# Substitutions in a minibinder against a DUF2693 domain-containing protein

The surface covered by the binder on its target, a DUF2693 domain-containing protein from Bacteroidales, spanned a helix, neighbouring strands and several loops. It combined hydrophobic side chains with lysines and other polar groups.

Target sequence: MKKQVTVTKENREFLEKAFKVSSVMIWKALTFESDTDLARRIRKLAVERGGIEMCFCPVLETMHDSDGYMRQYLPNGVMLEFNKNDGNGSVFFKGKEVRHYDQVMVSEIKFIQGWAMTLK

Starting 65-residue minibinder: GLSQRELLLKIAEEAAKEYPIYENWYREIKNLSDEELDDTFEYIKIFIPPSPKILELIEEVERLQ

Folding the sequences together gives this model.
């Protein structure tokens, strides 16, 4: 299983500026691909600003439904719903849509999942 | 043999035949760094609907690993 510290896009950009490092360096730190002192400080500040260390597997319960939607059920009760017909995504929690995304890219999915797992 | 990037692009291209939105993923994968491809493959395996051709391509990527 891969570990990572999940952060918002805004906080990722903040970390880049605060540490004066590239987005690649932030990504390596947040995904535990780097374990230098700098990487540890980046992860510490990310958690202090609301980032959540999580261990997840992208092969969680995922359904390719016949209505053209793809649905993924996260351990905290979130359902992610991606419409393959138009590329849009939605995050449902406690029966309500709490977030909407236009034109979801494959690289965005892990950040969407990470944010969704912060919901309680 | 084909590289990991080339195989992932073929998967997205095949998926785009059924759902044109995967053309956007094709363009994204084309521009990803080599370091991002392993992580992207894990999500492709989940979020692109399987077909016999796509499953063959996925197996080929796994043989590279």
């Amino acid at each position: 299983m891969k570990k990572q510290v999940t952060v918002t896009k805004e906080n990722r950009e903040f970390l880049e500026k605060a540490f004066k490092v590239s987005s690649v360096m932030i990504w390596k730190a947040l995904t535990f691909e780097s374990d230098t002192d700098l990487a540890r400080r980046i992860r510490k500040l990310a958690v202090e600003r609301g980032g959540i260390e999580m261990c997840f597997c992208p092969v969680l319960e995922t359904m390719h439904d016949s209505d053209g939607y793809m649905r993924q059920y996260l351990p905290n009760g979130v359902m992610l719903e991606f419409n393959k017909n138009d590329g849009n995504g939605s995050v449902f929690f406690k029966g309500k849509e709490v977030r909407h995304y236009d034109q979801v890219m494959v690289s965005e999915i892990k950040f969407i999942q990470g944010w969704a797992m912060t919901l309680k | 043999g084909l590289s990991q990037r080339e195989l992932l692009l073929k998967i997205a291209e095949e998926a785009a035949k059924e759902y044109p939105i995967y053309e956007n993923w094709y363009r994204e994968i084309k521009n990803l760094s080599d370091e991002e491809l392993d992580d992207t493959f894990e999500y492709i395996k989940i979020f692109i609907p399987p077909s016999p051709k796509i499953l063959e391509l996925i197996e080929e990527v796994e043989r590279l690993q």

Binder helix 2 lay against the target around K84 and along Q103 to S107, while helix 3 met the target's helix and strands. All structures and changes in binding came from computational assessment of predicted interfaces, and none was measured. Each mutant was made from the running best and compared with it.

## Helix 2 and the preceding loop

What W25→F did, in the prediction, was reduce binding. The helix 2 tryptophan had donated a hydrogen bond to the backbone of target V104 and rested against M105, V106 and I109. Phenylalanine, smaller and without a ring NH, retained only M105 and V106, which probably accounted for the decline.

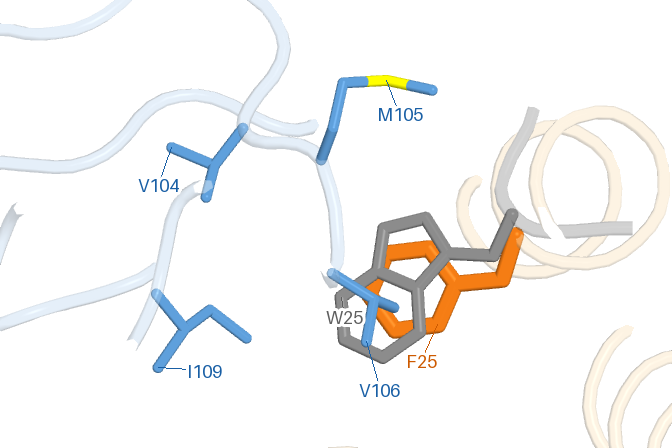
W25→F beside target V104, M105, V106 and I109, with the old side chain gray, the new one orange and target residues blue. Here and below, any dashes link polar atoms that lie close in one sampled model; the discussion ignores those that don't recur across predictions.

For the Y22→R mutant, predicted affinity fell sharply. The tyrosine, also in helix 2, had lain against target K84, and with arginine the binder could not be placed reliably. Charge repulsion from the lysine or loss of the ring may have been responsible.

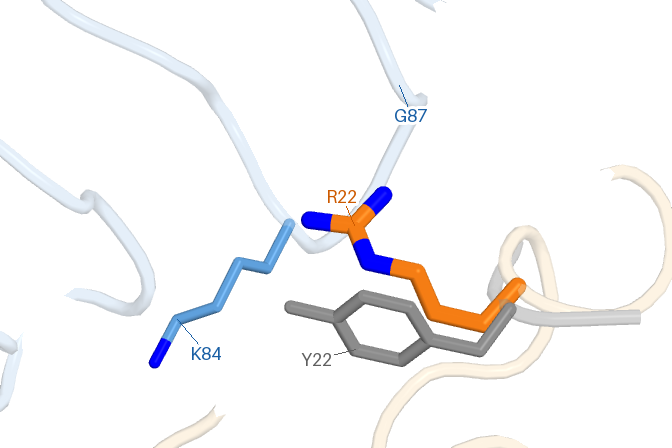
Y22→R laid onto the earlier design's pose, near target K84 and G87.

The I21→E mutant was predicted to bind the target far worse. This helix 2 isoleucine had fitted against target K84, D86 and G87, whereas the mutant gave no dependable binding geometry. A carboxylate may have been poorly suited to a close fit beside the acidic D86.

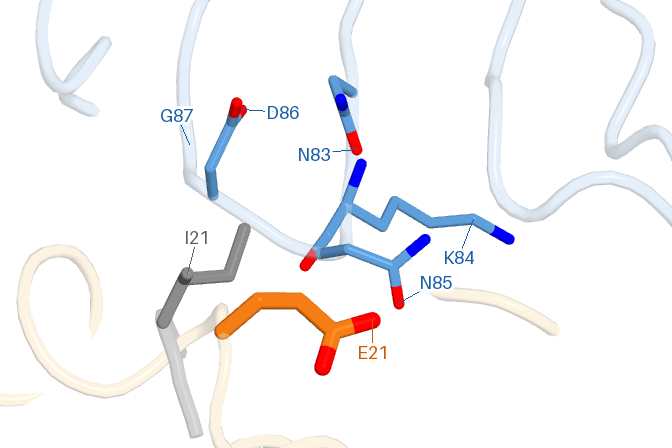
I21→E laid onto the earlier design's pose, beside target N83 to G87.

With Y19→Q engineered into the binder, the target was expected to find it a tighter partner. Both side chains reached target K84 from the loop before helix 2, so the gain may have arisen nearby. Binder I21 formed a backbone-to-backbone hydrogen bond with K84, and binder P20 and W25 met target N85 and M70, respectively, although helix 3 gave up some contacts. This mutant became the running best.

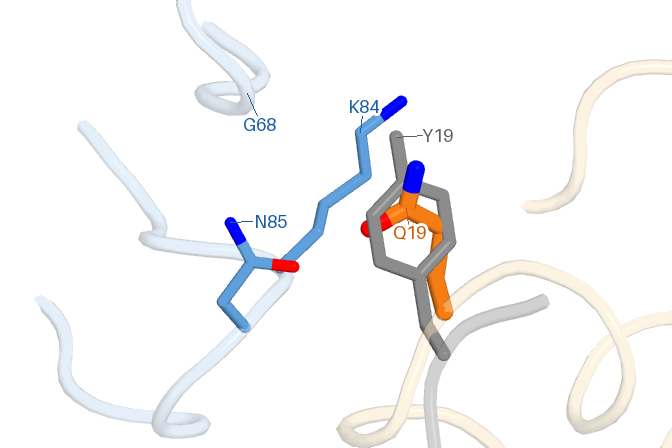
Y19→Q with target G68, K84 and N85.

## Helix 3 against the target's helix and strands

The computed call for Y43→F was that binding was far down. Either ring lay against target I109 and K110, while binder N24 lost target M105 and binder I46 lost a backbone hydrogen bond to target T62. The result suggested a role for the hydroxyl, but it had no hydrogen bond to the target in this running best, so the local contacts did not explain the drop.

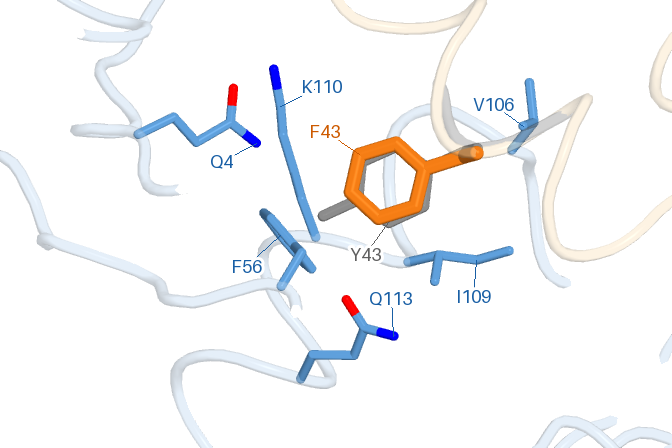
Y43→F near target I109, K110 and Q113, with the old binder laid onto the new pose.

The modelled effect of F47→M was to boost binding. Phenylalanine had contacted target T62, M70, Q72, F82 and I109. Methionine kept the hydrophobic partners M70, F82 and I109 and added a backbone hydrogen bond to target H64. Its flexible chain may have fitted this patch more easily than a rigid ring. The substitution was carried forward alongside Q19.

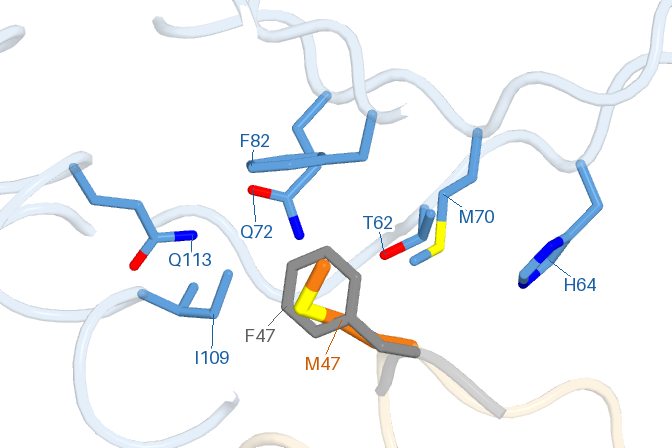
F47→M among target H64, M70, Q72, F82 and I109.

## Helix 2 along the target's backbone

For the mutant combining I21→Q and E28→M, computed affinity fell steeply. Binder I21 had sat against target K84 and G87, and binder E28 had hydrogen-bonded to the backbone of target V106 and S107 and to the S107 side chain. Methionine could not have reproduced that network, but no reliable complex emerged, and the effects of the two substitutions could not be separated.

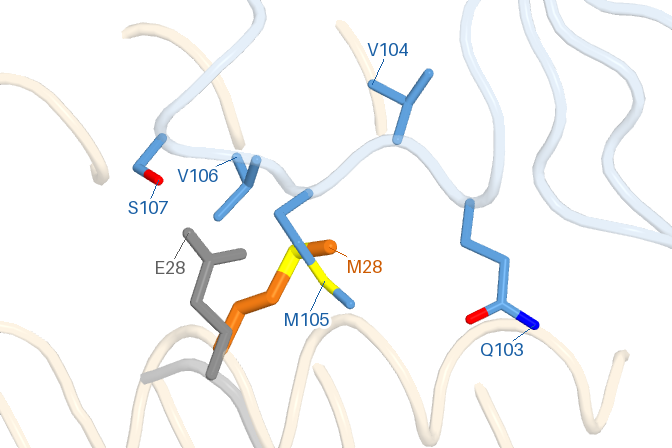
E28→M laid onto the earlier design's pose, beside target Q103 to S107.

The W25→F mutant, now made with Q19 and M47 present, was predicted to bind far worse. Tryptophan had touched target M70, M105 and V106 while bonding to the V104 backbone. With phenylalanine the binder's placement became uncertain, consistent with the indole serving as an anchor.

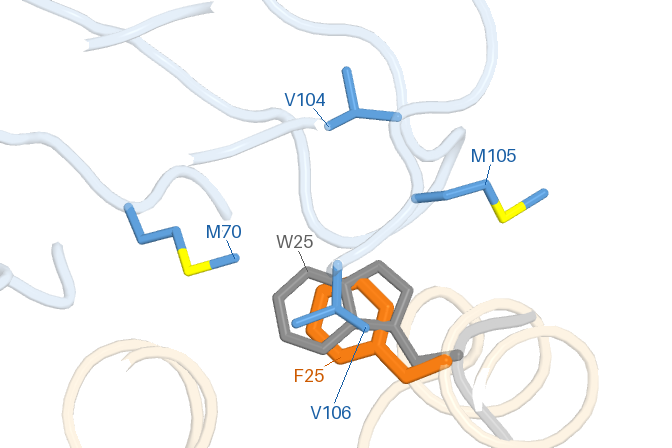
W25→F laid onto the earlier design's pose, with target M70, V104, M105 and V106.

With E28→F built in, the binder was expected to be a much looser partner. Glutamate had bonded to target V106 and S107 at the start of a helix, where exposed backbone NH groups suit a carboxylate. A phenyl ring cannot cap a helix in this way, a plausible reason why no convincing bound arrangement was found.

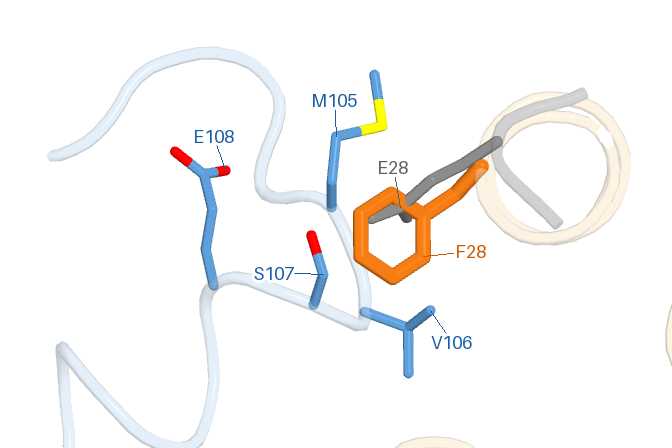
E28→F laid onto the earlier design's pose, beside target M105 to E108.

## The binder's loops and aromatic contacts

For Q19→Y together with I48→V, the call was that predicted binding was up. Both positions lay in binder loops. Residue 19, back to its starting tyrosine, still rested on target K84, and residue 48 only grazed target H64 before and after. Binder E28 stopped packing against target V106 but kept its hydrogen bonds. These contacts did not explain the gain, and neither substitution could be credited alone. Both joined M47 in the new running best.

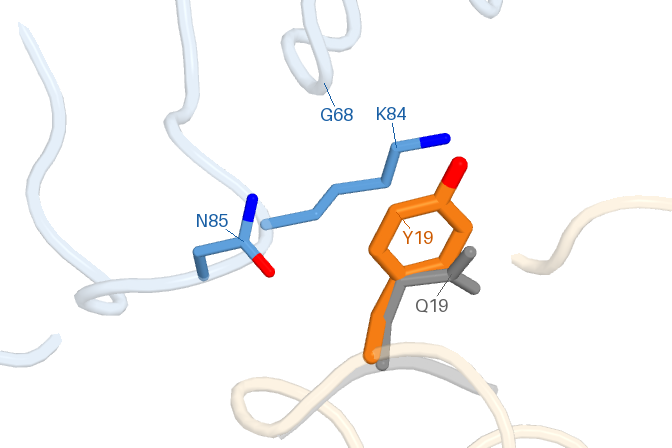
Q19→Y with target G68, K84 and N85.

What W25→F and Y43→F did together was greatly reduce modelled binding. In helix 2, F25 lost the bond to target V104 and touched only V106. In helix 3, F43 touched only target K110, losing I109 and the hydrogen bond that tyrosine made to Q113 in this running best. The binder also shifted on the target, possibly because both helices had lost a polar anchor.

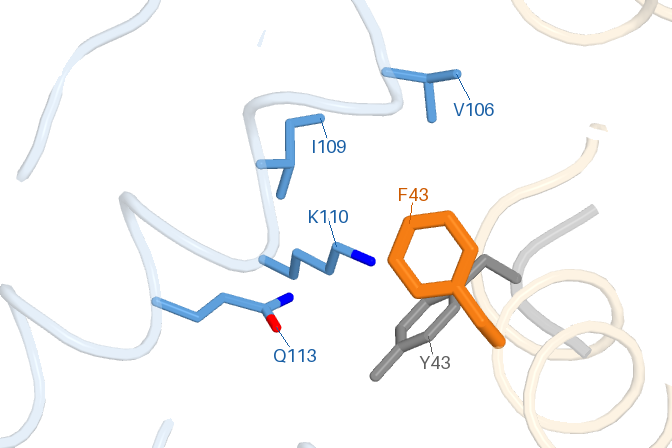
Y43→F with target V106, I109, K110 and Q113.

For the P49→E mutant, predicted affinity stayed about level. In the loop after helix 3, glutamate preserved proline's contact with target H64 and added a salt bridge to K84. Surface ion pairs compete with water, which may be why this one brought no clear benefit. The running best retained proline.

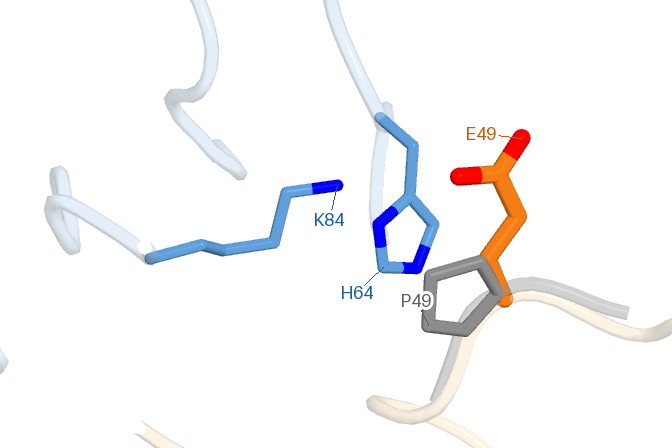
P49→E with target H64 and K84.

## Around target K84 and H64

The Y22→E mutant was computed to bind the target much worse. Glutamate replaced the ring's packing against target K84 with a salt bridge, while binder N24 lost target M105 and binder Y43 lost its bond to target Q113. Since both charges fared badly at this helix 2 position, loss of the tyrosine seemed a better explanation than electrostatics.

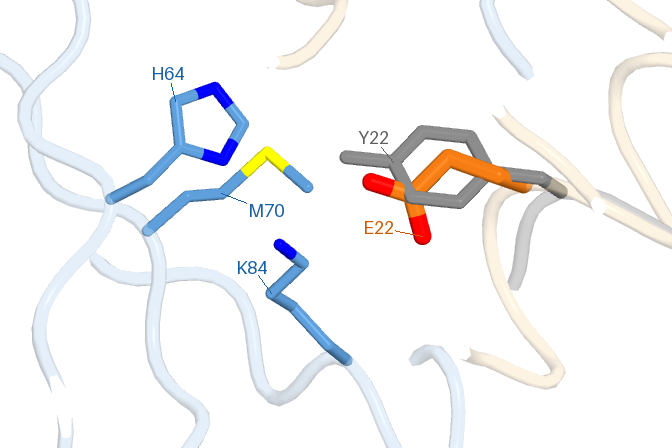
Y22→E with target H64, M70 and K84.

With V48→N introduced, the target was predicted to find the binder a far looser partner. Either loop residue only brushed target H64, so direct contacts offered no explanation. The polar side chain may have altered the loop and the binder's seating, as the contact of binder N24 with target M105 and the bond from binder Y43 to target Q113 both disappeared.

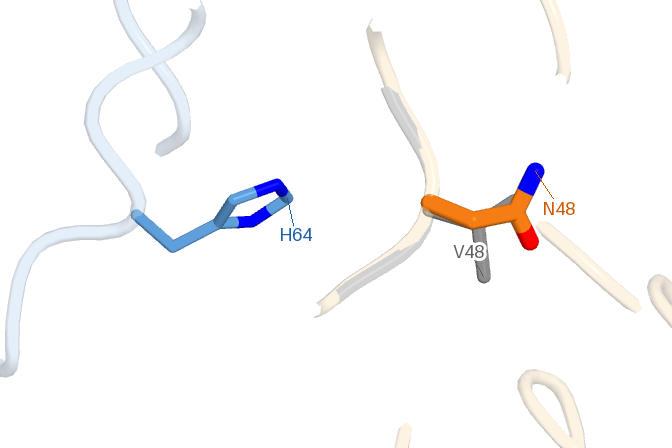
V48→N beside target H64.

## Around target S107 and the K84 loop

The prediction for T40→H was that binding was sharply down. The helix 3 threonine had lain against target V106, whereas histidine met S107 and K110. Binder W25 exchanged target M70 and M105 for I109, and binder I21 lost its backbone bond to target K84. The bulkier residue may therefore have disturbed the seating of helix 2.

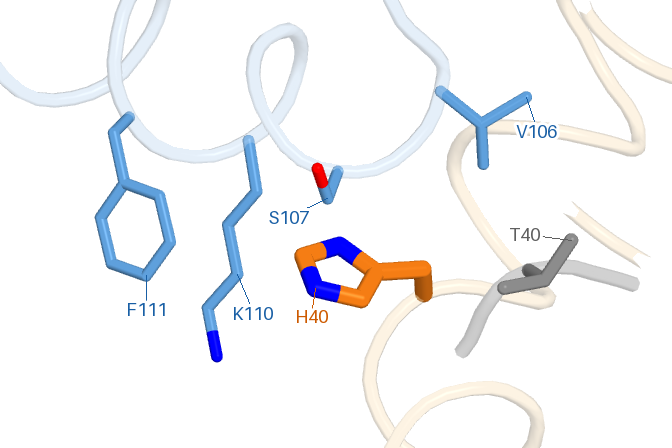
T40→H with target V106, S107, K110 and F111.

What Y22→L did was cut predicted binding substantially. Unlike tyrosine, leucine held no stable contact with the target. Its helix 2 neighbours also let go, with P20 losing target N85 and I21 losing target K84. Hydrophobicity alone apparently could not replace a broad ring lying against the lysine.

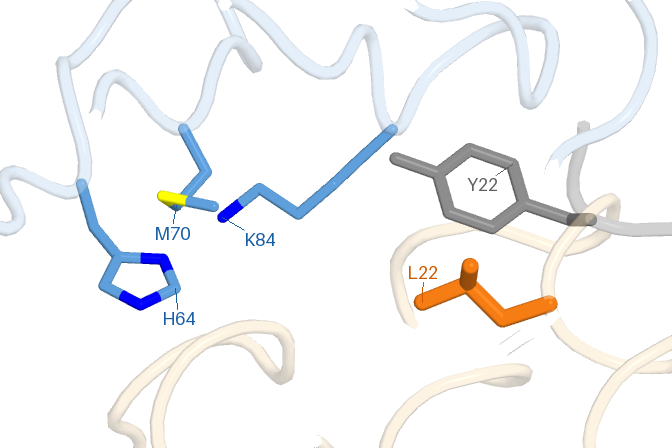
Y22→L with target H64, M70 and K84.

For the E28→L mutant, modelled affinity fell far below that of the running best. Leucine merely skimmed target S107, without glutamate's hydrogen bonds to V106 and S107 or its packing against M105. Other helix 2 contacts were rearranged, including loss of the bond from binder N24 to target Q103. This again suggested that the start of the target's helix needed a hydrogen-bond acceptor.

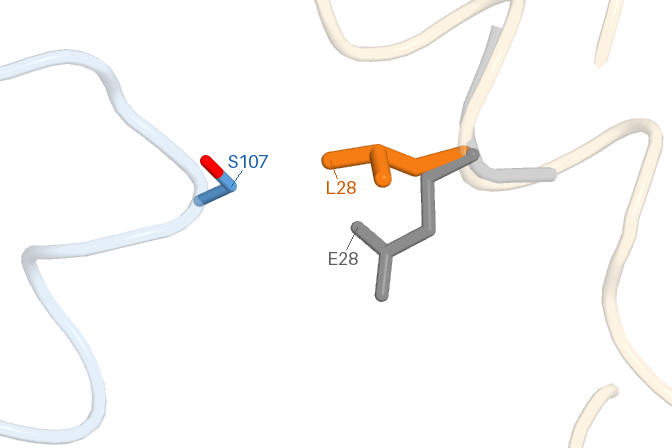
E28→L near target S107, with the old binder laid onto the new pose.

## The whole interface

The best design overall came from the Q19→Y and I48→V mutant. It differed from the start only by F47→M and I48→V, and it was predicted to bind far better, through a confidently modelled interface.

Final sequence: GLSQRELLLKIAEEAAKEYPIYENWYREIKNLSDEELDDTFEYIKIMVPPSPKILELIEEVERLQ

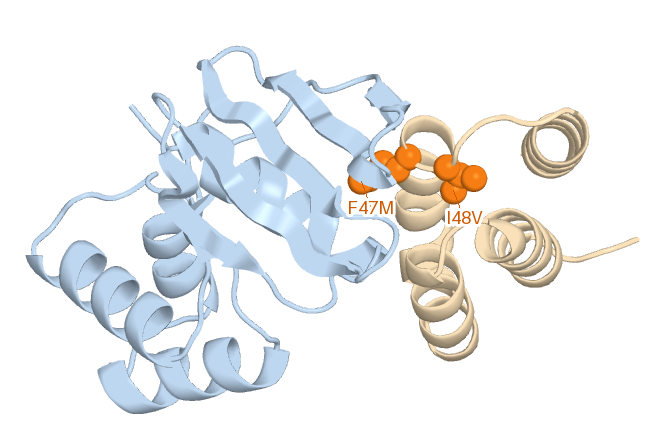
The final complex, with the target pale blue, the binder pale orange and side chains that differ from the start as orange spheres.

On binder helix 2, the predictions favored side chains that satisfied the target's exposed backbone: W25 as a large ring donating a hydrogen bond to V104, and E28 as an acceptor at V106 and S107. They also favored a branched hydrophobic residue at binder position 21 and tyrosine at 22, both against target K84.

On helix 3, they favored the small T40 beside target V106, the hydroxyl-bearing Y43 near target I109, K110 and Q113, and the flexible M47 on target M70, F82 and I109. In the binder's loops, valine was much preferred to asparagine at 48, improved designs carried either glutamine or tyrosine at 19, and position 49 tolerated glutamate.

The changes to avoid, by these predictions, were phenylalanine at binder position 25 or 43, nonpolar residues at 28, glutamate at 21, histidine at 40, and charged or aliphatic residues at 22. Neither new salt bridge to target K84 improved computed binding, so close packing and well-placed hydrogen bonds appeared to matter more on this surface than added charge pairs.